# Fitting a helical minibinder to a basic surface on a UPF0102 protein

A surface that mixes greasy side chains with lysines and arginines poses an awkward problem: a binder has to cover the hydrocarbon without leaving charges stranded away from water. The site on UPF0102 protein EGM51_06610, from the PVC group, was such a surface, running along a helical N-terminal region and onto neighbouring strands.

Target sequence: MRKWIERLFRHKTETAHLQAGKWGEKQAVRFLKARKWKIIGKRVRSGKHDELDIIADDGNALVFVEVKTRKNEDFGRPFSAVNKEKRRRLSRAAVNYLKKKNAKPDYIRFDVIEVIGRPGGDPEIRHIENAFPLDPAYSLWW

Starting minibinder, 90 residues: SQAYIRYLERRIAIGQGRFDALEARMNGLLAAIDATLDQIDESEDGSPRDNALEAKEESLEAQLIATLRRMDVIMEQLFTLFALLEAAEQ

Structure prediction before any mutation:
């Protein structure tokens, strides 16, 4: 009984996270399309371990967009930074994507979109352009 | 009372079996999504193959969401049955 209860509770937690993540990505894509950005790719895998949430063209740059979904409003609080390890993984994924596509865009950047709310509700969206630079370890490979 | 306990245990066993089957389906869908994303990474953007793979990935994700919803229903039933069984065994 306890083993099954723990298993069911873990499933509930994982399902909630998965649904929120997918809802948040959908809201971010909708937000970017409303601003006339061209969506190049969604959930693009790069190598064995890395995934790029959204790849988009804003008319000037190829933009790699990380989506963060949050349940609660914390207005006025500092933007939760993408940690150093995640920035490095996203930089690696972006460079590998560019190499694979033999792409030479004039400009690339990393944006973050925060989607605040719950599935089924109206989201609040914060778009942080140029949220972090390409990790220096990968700047010579693109 | 013992008959009621056996009844609850039978219903729990049925629900557990259904949950196991749905979890196996969920894991299969996750693996298929992973494989499809790898194929998308290897395809030429905008090619007919790339477009077909993206449609397949979307379909697999819809199936995953439906499977997760079915698992949620079984999960709620199992929580209820476990609570009834615990009360009956007390």
């Amino acid at each position: 009984m306890r083993k099954w209860i723990e298993r069911l509770f873990r499933h509930k937690t994982e399902t909630a996270h998965l649904q929120a993540g997918k809802w948040g990505e959908k809201q971010a894509v909708r937000f970017l399309k409303a601003r006339k950005w061209k969506i190049i790719g969604k959930r693009v895998r790069s190598g064995k371990h890395d995934e790029l949430d959204i790849i988009a063209d804003d008319g000037n740059a190829l933009v790699f967009v990380e989506v963060k979904t949050r349940k609660n409003e914390d207005f006025g609080r500092p933007f939760s930074a993408v940690n150093k390890e995640k920035r490095r993984r996203l930089s690696r994924a972006a460079v590998n994507y560019l190499k694979k596509k033999n792409a030479k865009p004039d400009y690339i950047r990393f944006d973050v979109i925060e989607v605040i709310g719950r599935p089924g509700g109206d989201p609040e969206i914060r778009h942080i352009e140029n949220a972090f630079p390409l990790d220096p370890a990968y700047s010579l490979w693109w | 009372s013992q008959a009621y306990i056996r009844y609850l245990e039978r219903r729990i066993a049925i629900g557990q079996g259904r949950f196991d089957a749905l979890e196996a389906r969920m894991n299969g869908l996750l693996a298929a999504i992973d494989a499809t994303l790898d194929q998308i990474d290897e395809s030429e953007d905008g090619s007919p193959r790339d477009n077909a793979l993206e449609a397949k990935e979307e379909s697999l994700e819809a199936q995953l969401i439906a499977t997760l919803r079915r698992m949620d229903v079984i999960m709620e039933q199992l929580f209820t049955l476990f609570a009834l069984l615990e009360a009956a065994e007390q």

All structures and binding effects here were computed from modelled interfaces, not measured. Each mutant was made from the running best and compared with it.

## Along the target's helix

With L68I, predicted binding improved. Leu68, on the binder's second helix, had rested against the target's Thr15 and Leu18. Isoleucine kept Thr15 but let go of Leu18, while binder Phe79 picked up target Ile5. The β-branched side chain may have let the helix settle differently, though the local contacts alone did not explain the gain. L68I was carried forward.

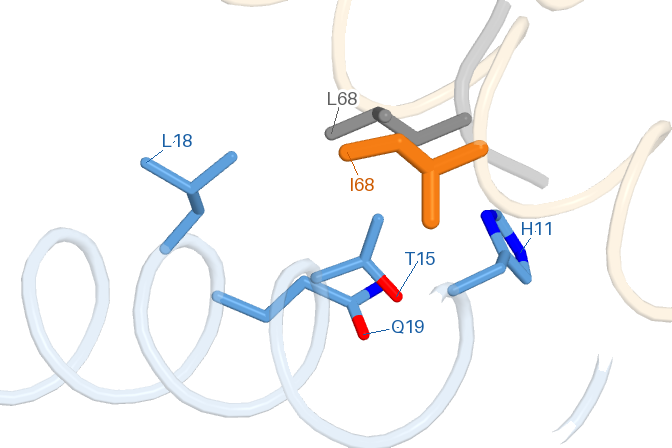
L68I, with the old side chain in gray, the new one in orange, and target residues His11, Thr15, Leu18 and Gln19 in blue. Here and below, any dashes link polar atoms that lie close in one sampled model; the text follows the consensus of the predictions, so the two can differ.

The M75W/F82M mutant's predicted engagement with the target faded sharply, and it could not be placed reliably. Binder Met75 had lain against target Leu8 and Lys12, and binder Phe82 against target Met1, Trp4 and Ile5. Crowding by tryptophan or loss of the phenyl ring could each have been responsible. Neither change was kept.

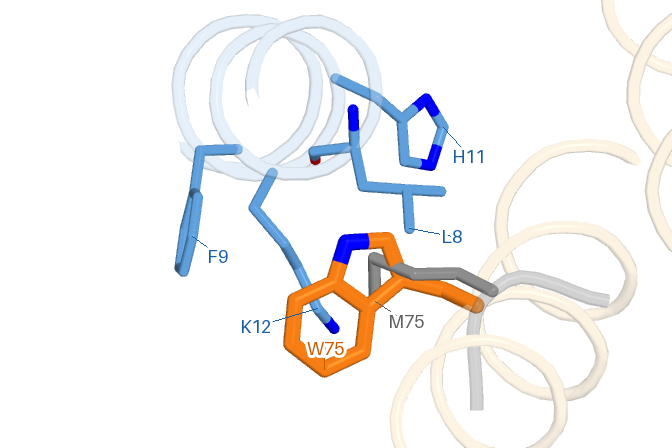
M75W with target Leu8, Phe9, His11 and Lys12.

## The strand edge and the helical face

For D41N, the prediction was improved binding. In the running best, Asp41 on the binder's first helix had formed a salt bridge with target Lys100; asparagine instead hydrogen-bonded to the backbone of target Lys42. Binder Asp34 switched from target Arg45 to Arg43, which lost its pairing with binder Glu61. An amide can donate a hydrogen bond where a carboxylate cannot, which probably suited the exposed strand backbone. This mutant became the running best.

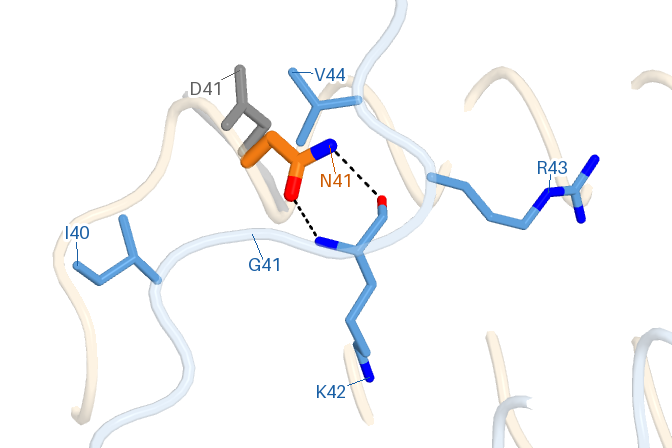
D41N, with the old binder laid onto the new pose, beside target Ile40, Gly41, Lys42, Arg43 and Val44.

After M75I, the binder was expected to hold the target about as tightly as the running best did. Isoleucine covered target Leu8 and Lys12, as methionine had. Binder Met26 reached target His11 and binder Glu76 paired with target Lys12, but binder Asp20 and Leu78 left target Trp4, and binder Asp72 lost its hydrogen bond to target His11. These shifts apparently cancelled, and Met75 stayed in the running best.

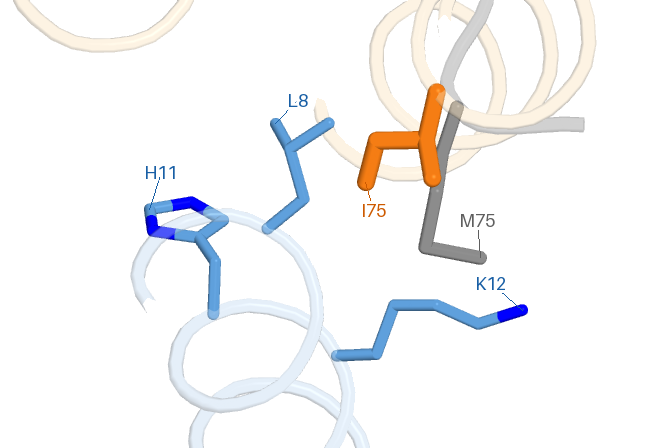
M75I with target Leu8, His11 and Lys12.

With D20H and D34P, predicted binding weakened greatly, leaving no trustworthy model of the complex. Binder Asp20 had touched target Trp4 and paired with Arg7, while binder Asp34 had paired with target Arg43. Both negative charges were removed, and proline, lacking a backbone amide hydrogen, may also have distorted the first helix. The effects could not be separated, and the pair was dropped.

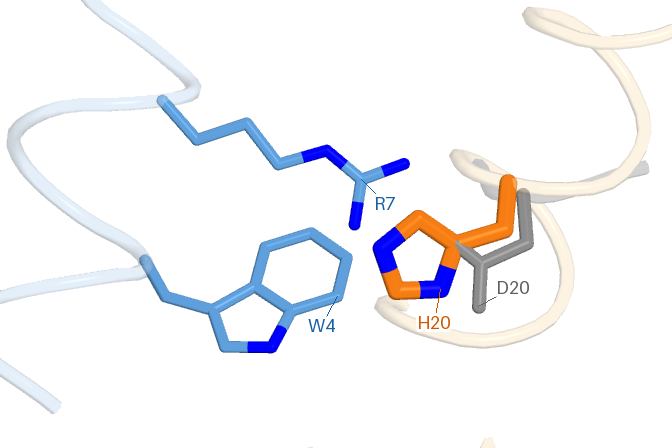
D20H, with the mutant laid onto the earlier design's pose, beside target Trp4 and Arg7.

The D45V/M75I mutant's modelled engagement intensified. Asp45, in the binder's loop, had no lasting partner in the running best, whereas valine settled against Lys38 and Ile40 on the target's strand. Binder Ile75 met target Leu8, His11 and Lys12, and binder Glu76 again paired with that lysine. The binder's Asp72, Leu78 and Leu85 lost interactions with the target's His11, Trp4 and Met1, respectively. Since M75I alone had been neutral in the same background, the gain probably came from valine's new hydrophobic contact. Both changes were carried forward.

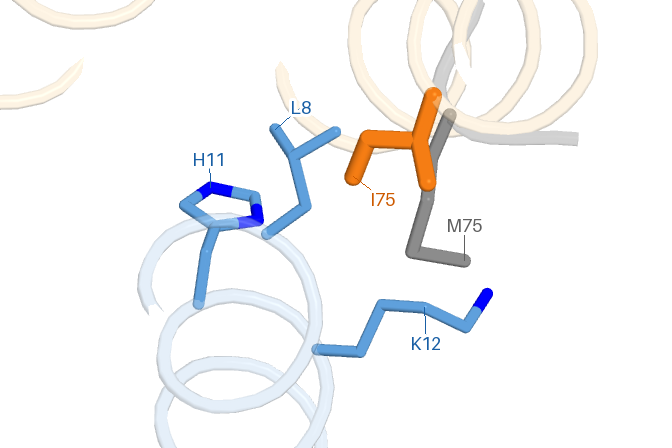
M75I in the double mutant, with target Leu8, His11 and Lys12.

For L37Y with N41Y, the model indicated severely impaired binding. Binder Tyr37 kept leucine's contact with target Arg43, added a hydrogen bond to it and reached Arg45. Binder Asn41 had been touching target Val44 and hydrogen-bonding to the Lys42 backbone and to Lys101; tyrosine lay instead against target Arg45, Ser46 and Lys100.

Although binder Glu42 gained a salt bridge with target Lys100, the binder's Leu30, Val45 and Leu64 came away from the target's Leu18, Lys38 and Lys22, respectively. Such scattered losses suggested that one or both rings had displaced the binder. The mutant was set aside.

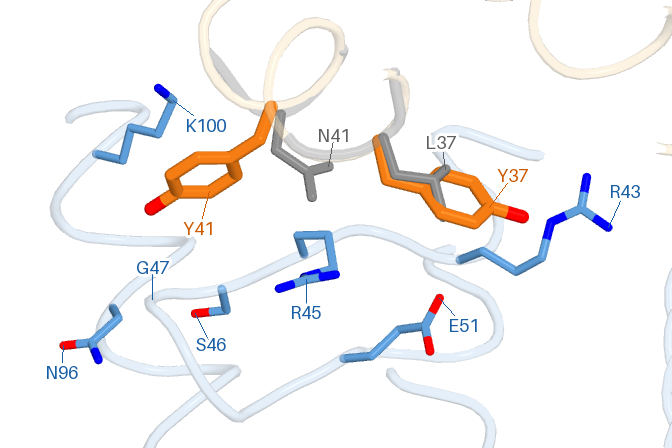
N41Y and L37Y, with the old binder laid onto the new pose, beside target Arg43, Arg45, Ser46, Gly47, Glu51, Asn96 and Lys100.

## In and around the N-terminal patch

After I74V, the binder's predicted hold was about as tight as that of the running best. Neither residue at this second-helix position engaged the target consistently, so trimming a carbon presumably mattered little to the interface. Ile74 was retained.

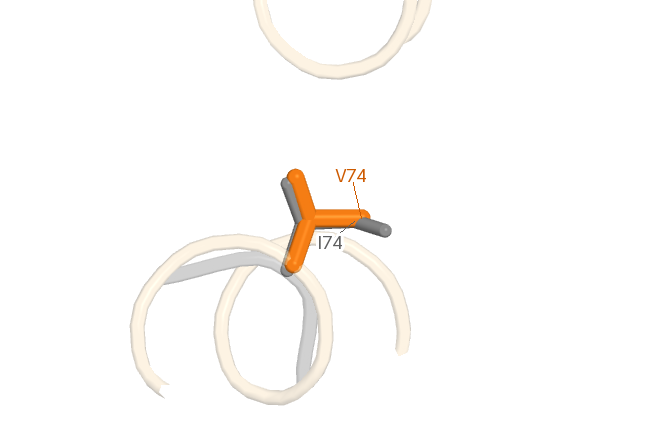
I74V, with no target residue close enough to be drawn.

With F19Y and L78A, computed binding weakened greatly. Binder Phe19 had nestled among the target's Trp4, Arg7, Leu8 and His11. Tyrosine hydrogen-bonded to that histidine but left the tryptophan, which met binder Ile12 and Ala78 instead. Shortening binder Leu78 also cost its contact with target Leu8. The new hydrogen bond apparently could not make up for the rearranged hydrophobic packing, and neither change was kept.

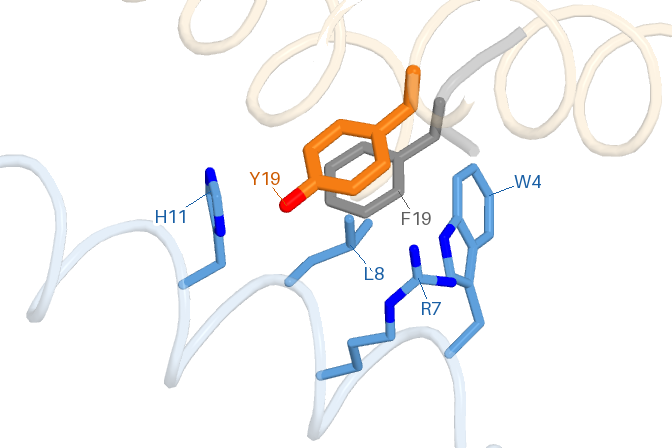
F19Y in the double mutant, with target Trp4, Arg7, Leu8 and His11.

The F19T mutant's engagement was predicted to fall steeply, and no dependable binding pose emerged. Here a single change was responsible. Threonine is small, polar and a poor helix former, and it probably could not span the target surface from Trp4 to His11 as the phenyl ring had. The binder kept Phe19.

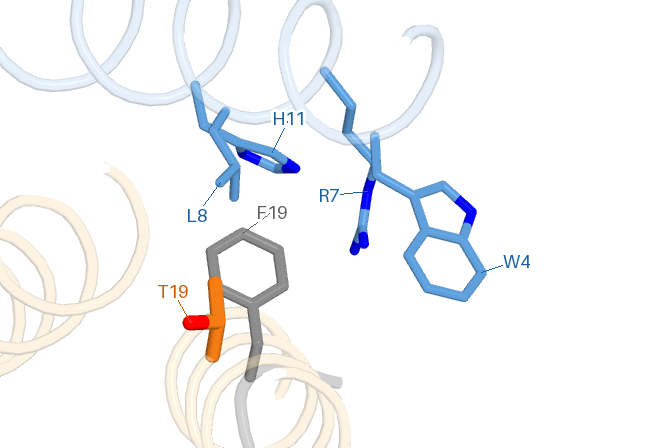
F19T with target Trp4, Arg7, Leu8 and His11.

Modelling D20W with N41Q gave much poorer binding. Binder Trp20 leaned on target Trp4 but gave up aspartate's salt bridge with Arg7. Binder Gln41 still touched target Val44, without asparagine's hydrogen bonds. The binder's Phe19 and Val45 also lost the target's Arg7 and Lys38, respectively, although binder Glu61 regained target Arg43. Either the missing charge or an amide held one methylene too far out could have done the damage. The running best stood.

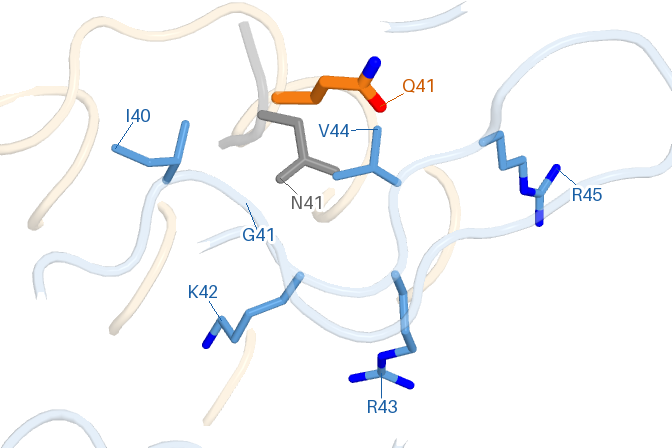
N41Q with target Ile40, Gly41, Lys42, Arg43, Val44 and Arg45.

After F19Y alone, the binder was predicted to hold on more loosely than the running best did. Tyrosine touched the same target residues as phenylalanine, namely Trp4, Arg7, Leu8 and His11, so the contacts did not explain the loss. Partly burying a hydroxyl may have carried a cost. The drop was smaller than with F19Y/L78A, suggesting that binder Leu78 also contributed, at least alongside tyrosine. The change was not adopted.

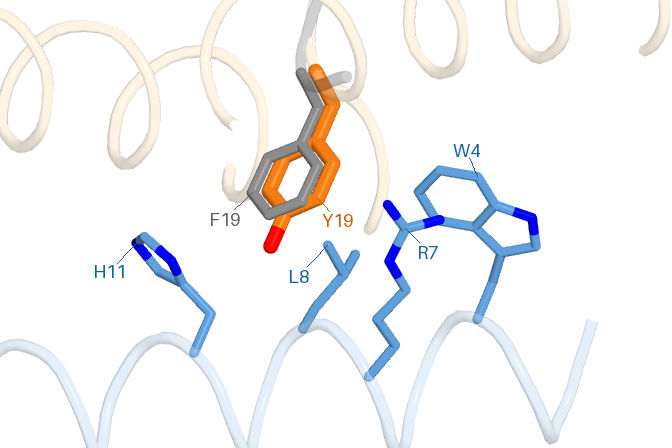
F19Y alone, with target Trp4, Arg7, Leu8 and His11.

## The second helix and its neighbours

With E86V, predicted binding held steady. Glu86, near the binder's C-terminus, had only grazed target Met1. Valine made fuller contact, and binder Leu85 joined it. A terminal methionine is often mobile, which may be why covering it earned nothing. The binder kept Glu86.

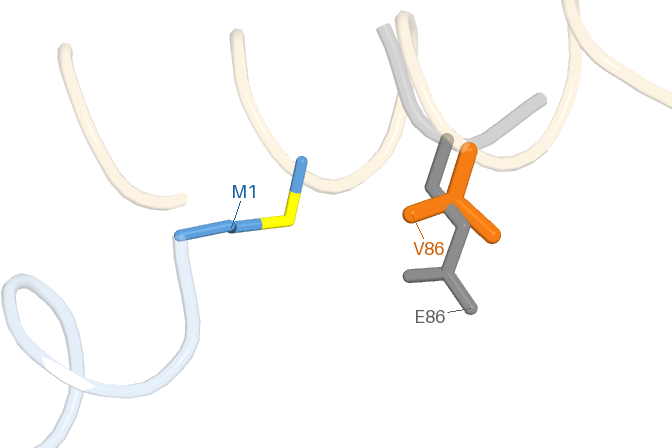
E86V with target Met1.

The D50R/E61D mutant's computed engagement strengthened. Binder Asp50 had made no persistent contact, but the longer arginine reached the backbone of target Ile40 and hydrogen-bonded to it. Binder Asp61 preserved glutamate's salt bridge with target Lys22 while giving up the packing against it, and binder Glu57 gained a salt bridge with target Lys42. Another anchor on the strand was a plausible explanation, but neither change was tested alone. Both were carried forward.

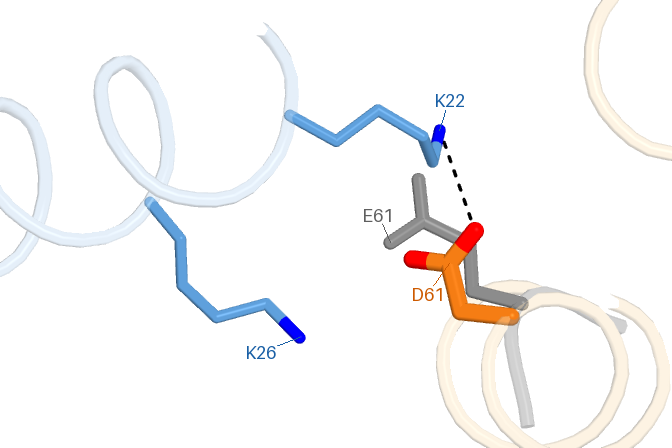
E61D with target Lys22 and Lys26.

For D72A, the prediction was essentially unaltered binding. Binder Asp72 by then only brushed target His11 and Lys12, and alanine found no regular partner. The carboxylate seemed to be contributing little, and the running best was left as it was.

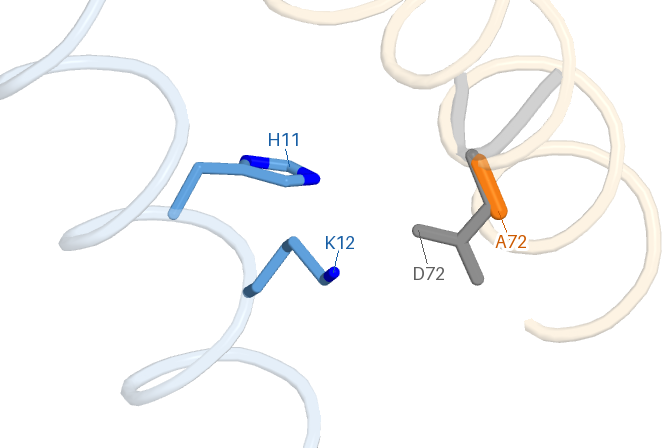
D72A with target His11 and Lys12.

After F19Y and I75D, the modelled hold was looser than that of the running best. Binder Tyr19 kept target Trp4, Arg7 and Leu8 but lost His11. Binder Asp75 kept target Leu8 but lost His11 and Lys12, forming no salt bridge with that lysine. Binder Glu76 lost its own bridge there, while binder Leu78 regained target Trp4. A carboxylate beside leucine looked a poor match, but F19Y alone had also scored worse, so the aspartate's share was uncertain. Neither change was kept.

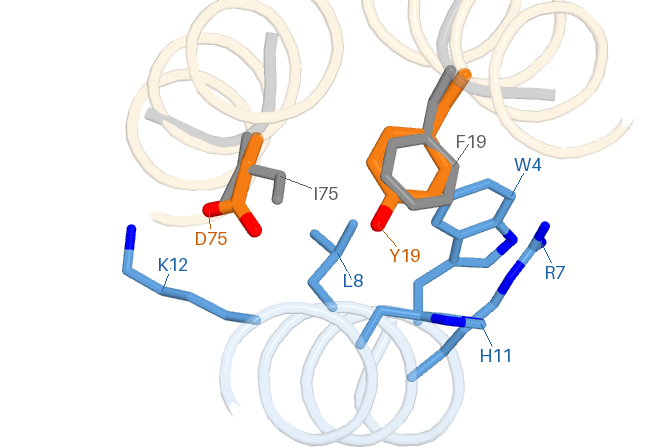
F19Y and I75D with target Trp4, Arg7, Leu8, His11 and Lys12.

## The whole interface

The best design overall was the D50R/E61D mutant, which also carried D41N, D45V, L68I and M75I. Its predicted binding was far better than that of the start, and its interface was modelled with confidence.

Final sequence: SQAYIRYLERRIAIGQGRFDALEARMNGLLAAIDATLDQINESEVGSPRRNALEAKEESLDAQLIATIRRMDVIIEQLFTLFALLEAAEQ

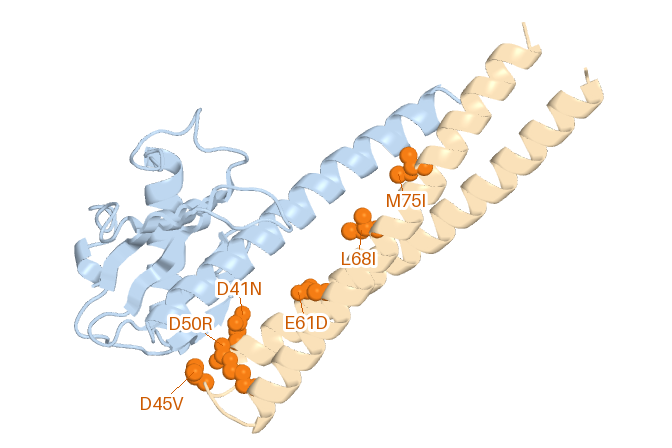
The final complex, with the target in pale blue, the binder in pale orange, and side chains that differ from the start as orange spheres.

On the target's helix, the predictions favored a hydrophobic face built around binder Phe19, where neither tyrosine nor threonine substituted well. The binder's Ile75, Leu78, Phe79 and Phe82 completed the cover around target Trp4 and Leu8, with methionine serving equally at 75 and isoleucine preferred to leucine farther along at 68. Around this face, binder acids at 20, 23, 34, 38, 57, 61 and 76 met the target's arginines and lysines.

At the strand, the predictions favored side chains that could reach the target's backbone or cover its exposed hydrocarbon: binder Asn41, Val45 and, less certainly, Arg50. They disfavored the combinations that put bulkier residues at 37 and 41, removed the acid at 20 alongside proline at 34 or glutamine at 41, or enlarged 75 while removing the ring at 82. The changes tried at the binder's peripheral positions 72, 74 and 86 made little predicted difference.